# Pairing with the edge of an ACT domain

How does a small protein hold a surface that is part oily helix, part open strand edge, and bordered by charges of both signs? That is the problem posed by our target, an ACT domain-containing protein from Thermoplasmata.

Target sequence: MMLQPTCHLKEVAPQMNWGVVEIVPVDASMPGILASVSSIIAKAKISIRQAIVDDFRLSKEPRLFIVTEKPLPGSMISRIRQSKGVKAVISY

Our 66-residue minibinder starts as: DDELEEYEEFFMEVARELIEVLEDGDYDFVDYYYYYDEENNIVELTIVFYDRRDGRDVDFILRRRI

The two are predicted to dock like this:
């Protein structure tokens, strides 16, 4: 079995000085959260290099991984964590 | 496959919402493409945007195991 790309990104991104955040939603309402979190980052003029949504079942917690050109500021992490529907934010 | 069609419809709804939000934020929608990994039963939709600020394409990748 091959390793998932998101696991590799968690190991490589700190060495490249990229930002990687993992967002865990409260429920399966992933589409709205992807859009709102992406909007927060884009409006702060931080470039998104890649976004990956792993949704292995509709009724299960999906995981969002967003790779940015630089680590997100702590204030932005806090704003994302306080967003409606966000259960957890993990910064790497 | 009926499961694939159902999931493709779901992905297209997600894509439409994302396109609306990102085109308002200095990204231009470029294309999308669809891939089904039969070995692992994973459906993957990739949505490509052009980031006008960086002058590069950006991939939004949505994966689901069916």

Every structure and outcome here is computed, with no measurement behind it. Each mutant is compared with the template, the best design so far. Mutated residues are always the binder's, and target residues are marked as such.

## The helix and the loops

Problem: Helical L18 rests against target L34, and D51 hydrogen-bonds to target S47. What do L18→P and D51→E do?

Solution: They are expected to hurt badly, and no reliable bound arrangement emerges. Proline probably disrupts the helix, though the mutations are not separated.

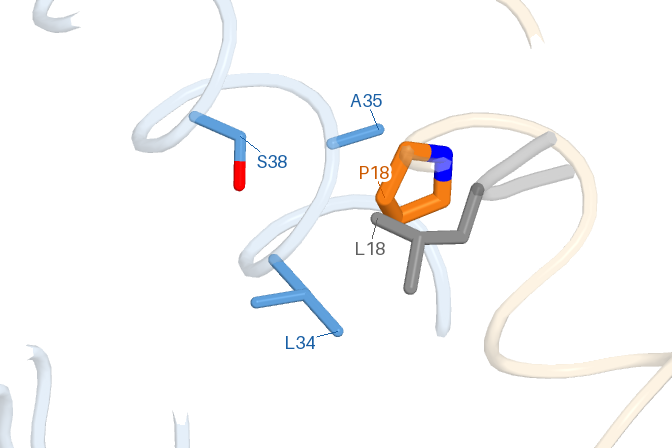
L18→P near target L34, A35 and S38, with the old side chain gray, the new one orange and target residues blue. In every panel, a dashed line is a polar contact in that particular model; the text follows the consensus of the predictions, so the two can differ.

Problem: G25, Y33 and I66 have no steady target contact. What follows from G25→N, Y33→G and I66→L?

Solution: This mutant is expected to enhance affinity and becomes the template. Only N25 reaches the target, at A42. That added surface may help, but credit belongs to the trio.

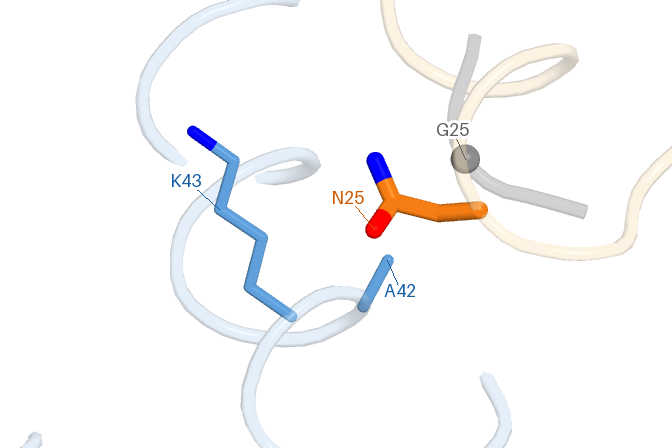
G25→N beside target A42 and K43.

## The pairing strand and its charged flanks

Problem: L22 grazes target S38 and A42, V58 lies against target I48 and R49, and R64 touches target R57 and salt-bridges target D55. How do L22→V, V58→S and R64→K fare?

Solution: They are expected to reduce affinity sharply. K64 keeps the salt bridge, V22 loses contact, and S58 hydrogen-bonds to its old neighbors. Those bonds may be poor compensation for lost nonpolar packing.

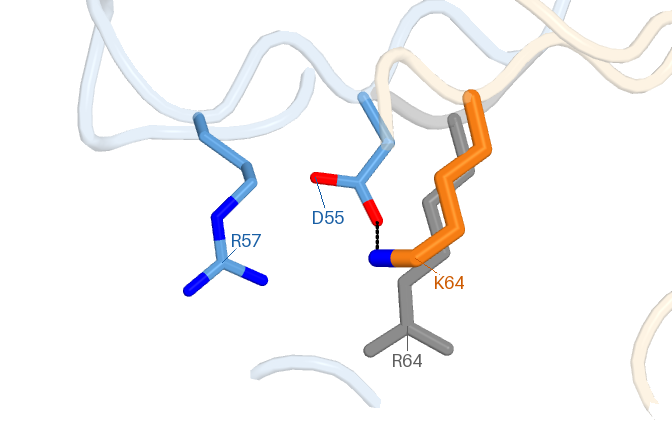
R64→K near target D55 and R57.

Problem: V21 touches target S39, while R53 engages target K45, S47 and E69. What about V21→M with R53→Q?

Solution: The pair is predicted to be very harmful. M21 adds target A35, while Q53 keeps only its packing against target K45. Either crowding by methionine or lost polar bonds could be responsible.

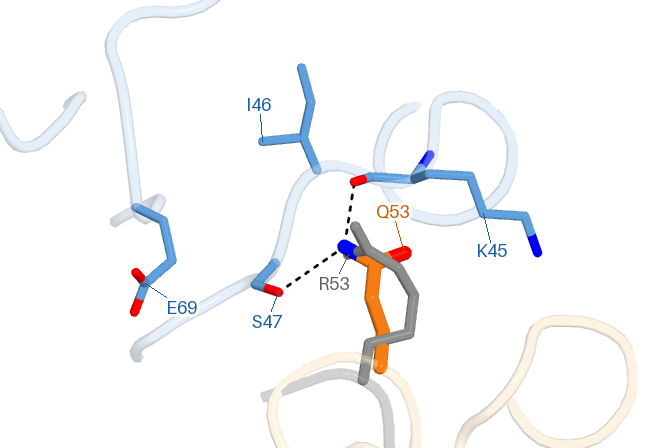
R53→Q with target K45, I46, S47 and E69.

Problem: R56 lies against the like-charged target R49, and L62 against target V53. Do R56→K and L62→Y matter?

Solution: They are predicted to be harmless, without displacing the template. K56 leaves the like charges close, and Y62 still covers target V53, so the chemistry changes little.

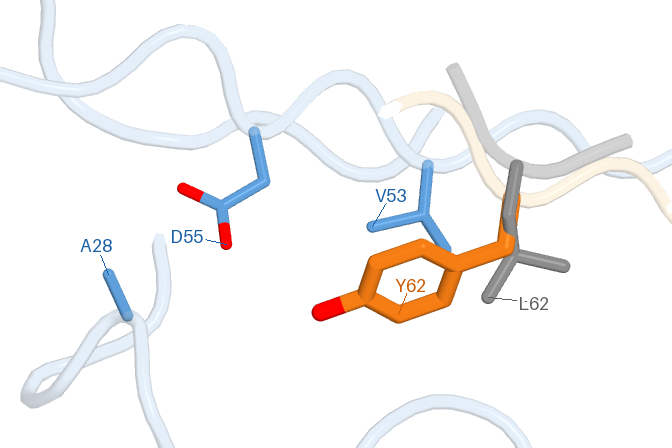
L62→Y near target A28, V53 and D55.

Problem: E13 touches target P31, N25 touches target A42, and D31 has no steady partner. What comes of E13→R, N25→T and D31→R?

Solution: This mutant is expected to hurt. T25 retains its contact, but neither arginine finds one. Losing the target P31 contact or reversing two charges may be the cost.

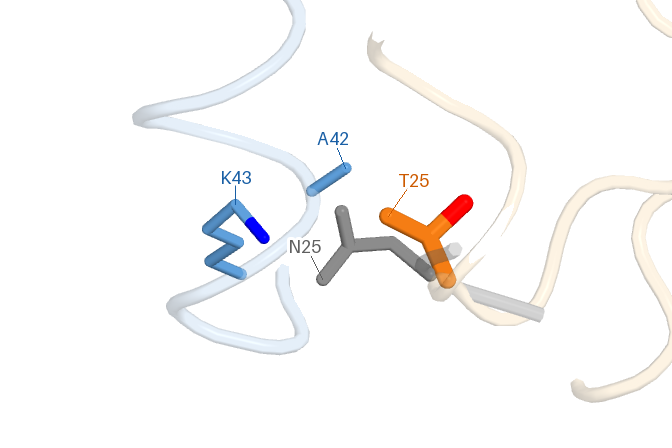
N25→T beside target A42 and K43.

Problem: R63 and R65 pair their backbones with the target strand and touch target F56; R63 also salt-bridges target D54. What if R63→Q and R65→M accompany E13→R, at the target P31 contact?

Solution: The combination is expected to reduce affinity. Backbone pairing persists, with M65 shifting from target D55 to R57, but Q63 loses its side-chain contacts and R13 again detaches. Either loss could matter.

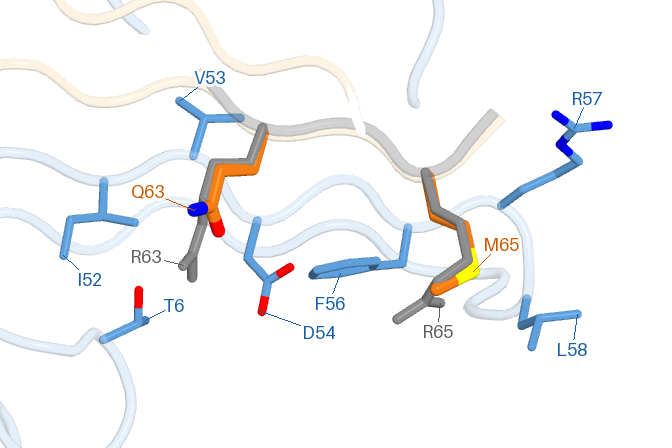
R63→Q and R65→M along target T6, I52, V53, D54, F56, R57 and L58.

Problem: Y27 hydrogen-bonds to the backbone of target I48, E13 touches target P31, and R64 meets target D55 and R57. What do E13→K, Y27→H and R64→S bring?

Solution: They are predicted to be harmful. K13 and H27 lose contact, and S64 only brushes target D55 and F56. The shorter histidine and serine probably cannot reach far enough.

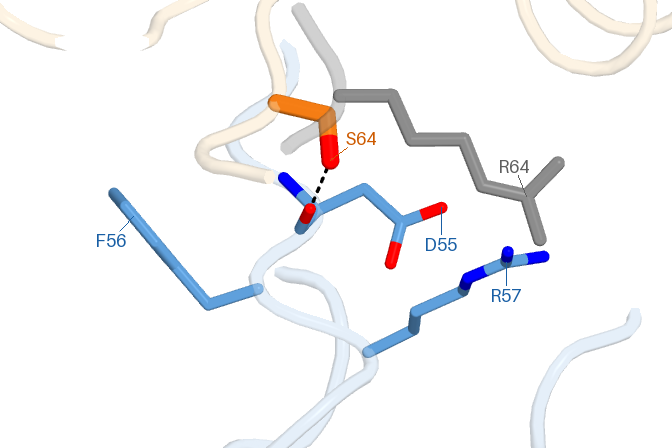
R64→S near target D55, F56 and R57.

Problem: E3 salt-bridges target R57, and R64 salt-bridges target D55. How do E3→D and R64→M compare?

Solution: They too are expected to hurt. M64 lies against target R57 and L58, but both salt bridges vanish. Aspartate keeps the charge yet apparently lacks the reach.

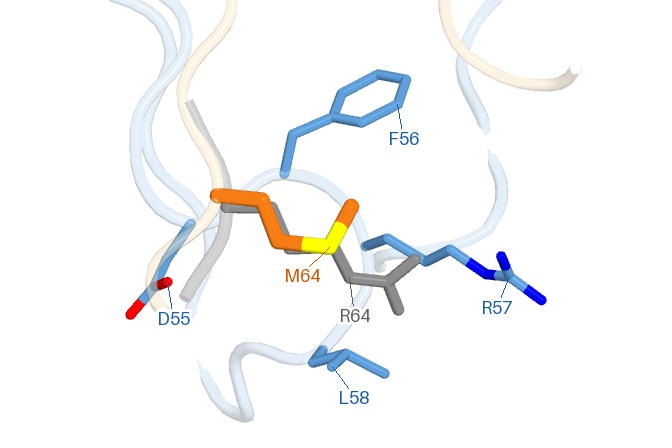
R64→M with target D55, F56, R57 and L58.

## The rim of the interface

Problem: F10 touches target P31, and R53 bonds to target K45, S47 and E69. What happens with F10→Q and R53→L?

Solution: The pair is predicted to be harmless, and the template stays. Q10 loses contact, and L53 merely rests against target K45. The arginine's polar bonds seem dispensable, shifting suspicion for the earlier loss toward V21→M.

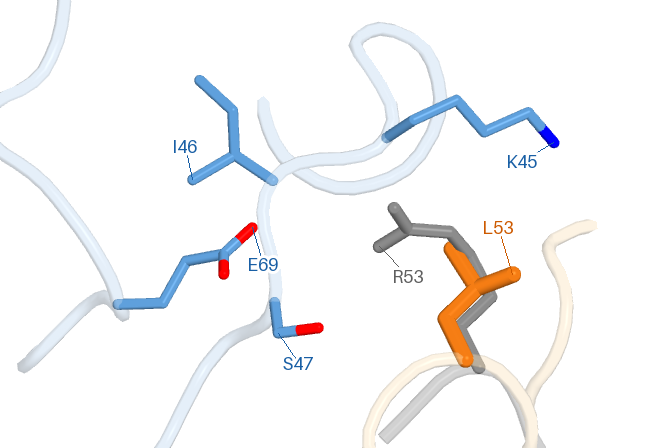
R53→L with target K45, I46, S47 and E69.

Problem: E6 has no steady partner, and V14 touches target P31. What of E6→Y and V14→Q?

Solution: This mutant is expected to help and becomes the template. Neither new side chain steadily touches the target, so contacts do not explain the gain.

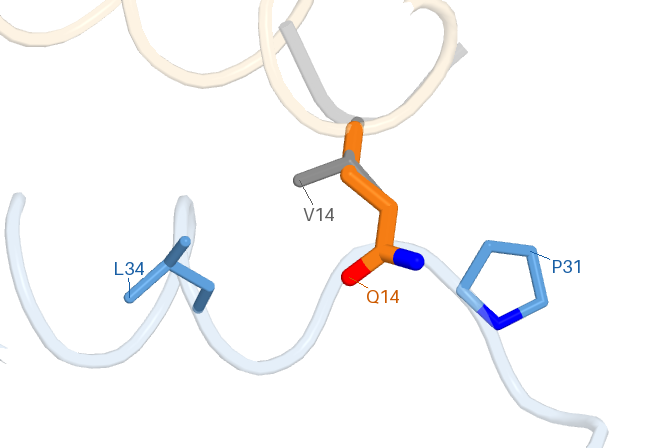
V14→Q near target P31 and L34.

Problem: D2, Y6 and E8 all lack steady target contacts. Do D2→N, Y6→E and E8→R register?

Solution: They are expected to reduce affinity, although the replacements also lack contacts. Undoing the tyrosine might matter, but so might either companion mutation.

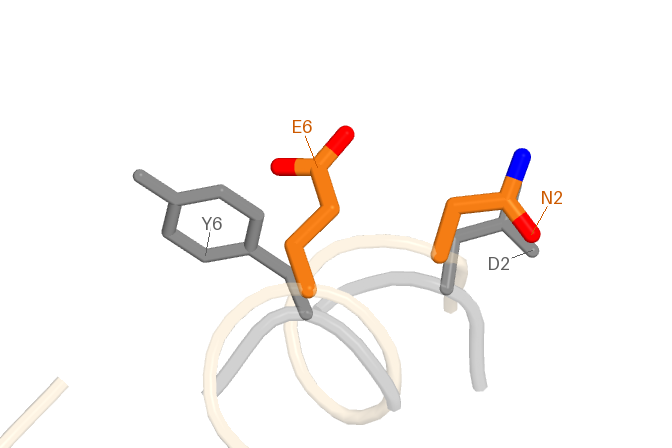
D2→N and Y6→E, with no target residue close enough to draw.

Problem: N25 now touches target A42 and K43, while V48 has no steady partner. What do N25→T and V48→T do?

Solution: They are predicted to be harmless, leaving the template in place. T25 keeps target A42 and T48 stays clear, suggesting that threonine was not the earlier trouble at position 25.

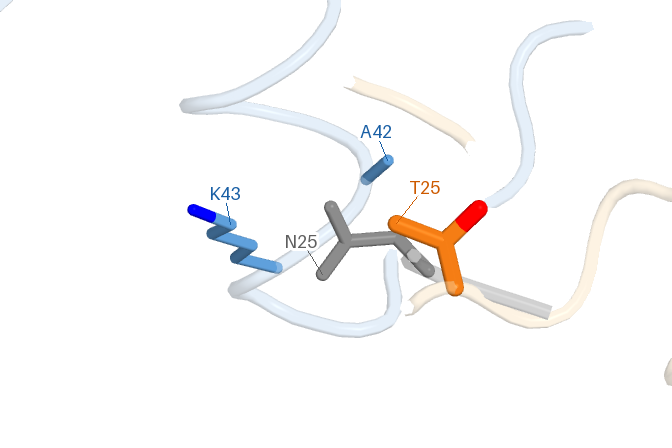
N25→T next to target A42 and K43.

Problem: In this template, neither D1 nor F10 steadily contacts the target. What about D1→S and F10→L?

Solution: Affinity is expected to stay about the same, so neither is kept. Both positions remain off the interface, which probably explains their tolerance.

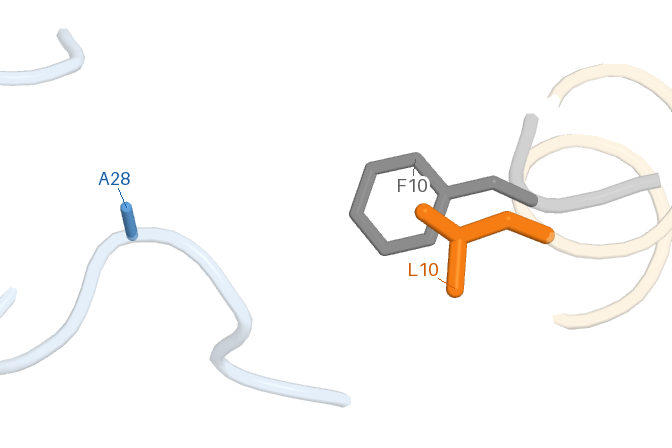
F10→L near target A28.

## The core and its surroundings

Problem: F60 nestles among target L34, I48 and A51, E17 hydrogen-bonds to the backbone of target G32, and R65 meets target D55 and F56. How do E17→V, F60→W and R65→W fare?

Solution: They are predicted to be very harmful. V17 trades its bond for packing against target A35, and W65 adds target M2 and D54. W60 keeps the same neighbors, but binder V58 loses target I48, hinting at crowding.

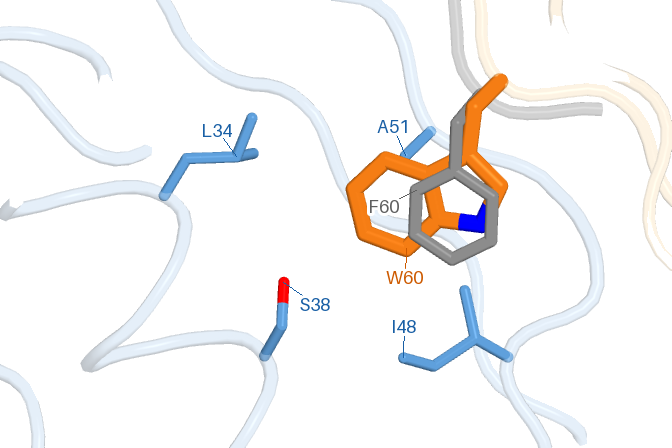
F60→W among target L34, S38, I48 and A51.

Problem: L18 touches target L34, I61 touches target I52, and R64 meets target D55 and R57. What follows from L18→E, I61→N and R64→N?

Solution: This mutant is expected to hurt severely. E18 gains hydrogen bonds to target A35 and S38, N61 swaps its packing for one to target Q50, and N64 loses the salt bridge. Burying polar groups, especially a charge beside target L34, probably costs more than these bonds return.

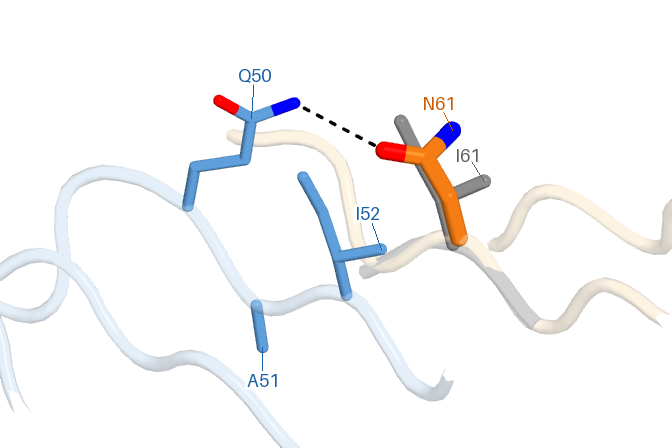
I61→N beside target Q50, A51 and I52.

Problem: E3 salt-bridges target R57, L22 skims target S38 and A42, and D59 pairs its backbone with target A51. What do E3→Y, L22→F and D59→E produce?

Solution: They are expected to reduce affinity greatly, and the binder's placement becomes uncertain. Phenylalanine may be too bulky, but no dependable contacts remain to test that idea.

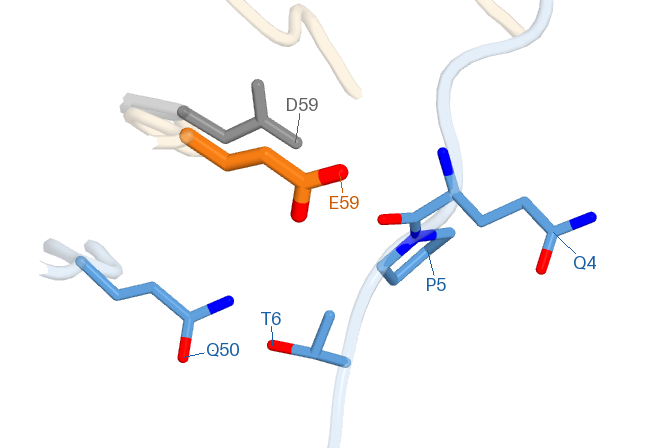
D59→E near target Q4, P5, T6 and Q50.

Problem: F10 and F11 have no steady target partners. What about F10→L with F11→Y?

Solution: The pair is predicted to be harmless, and the template stands. L10 stays clear and Y11 only grazes target D55, so both seem peripheral.

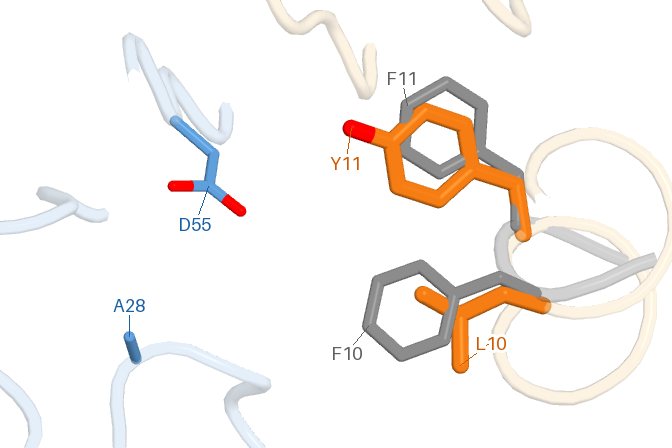
F10→L and F11→Y near target A28 and D55.

## The whole interface

The best design carries E6→Y, V14→Q, G25→N, Y33→G and I66→L, and is predicted to bind far better than the start.

Final sequence: DDELEYYEEFFMEQARELIEVLEDNDYDFVDYGYYYDEENNIVELTIVFYDRRDGRDVDFILRRRL

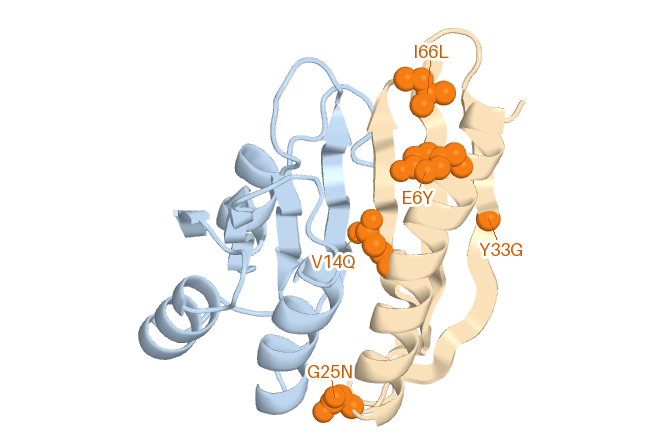
The final complex, with the target pale blue, the binder pale orange and side chains changed from the start as orange spheres.

What does this target want? The predictions favor a binder strand whose backbone, at positions 59, 61, 63 and 65, pairs with target A51, V53 and D55. They favor well-fitted nonpolar side chains, L18, V21, L22, V58, F60 and I61, against the target's helix and strand. Around these, they favor a small polar residue at 25, Y27 reaching the backbone of target I48, and long charged side chains, E3, R63 and R64, facing target R57, D54 and D55. Binder positions 10, 53, 56 and 62 appear more forgiving.

Because mutations came in groups, the warnings are inferences: avoid proline in the helix, polar groups or extra bulk in the core, and positive charge at position 13.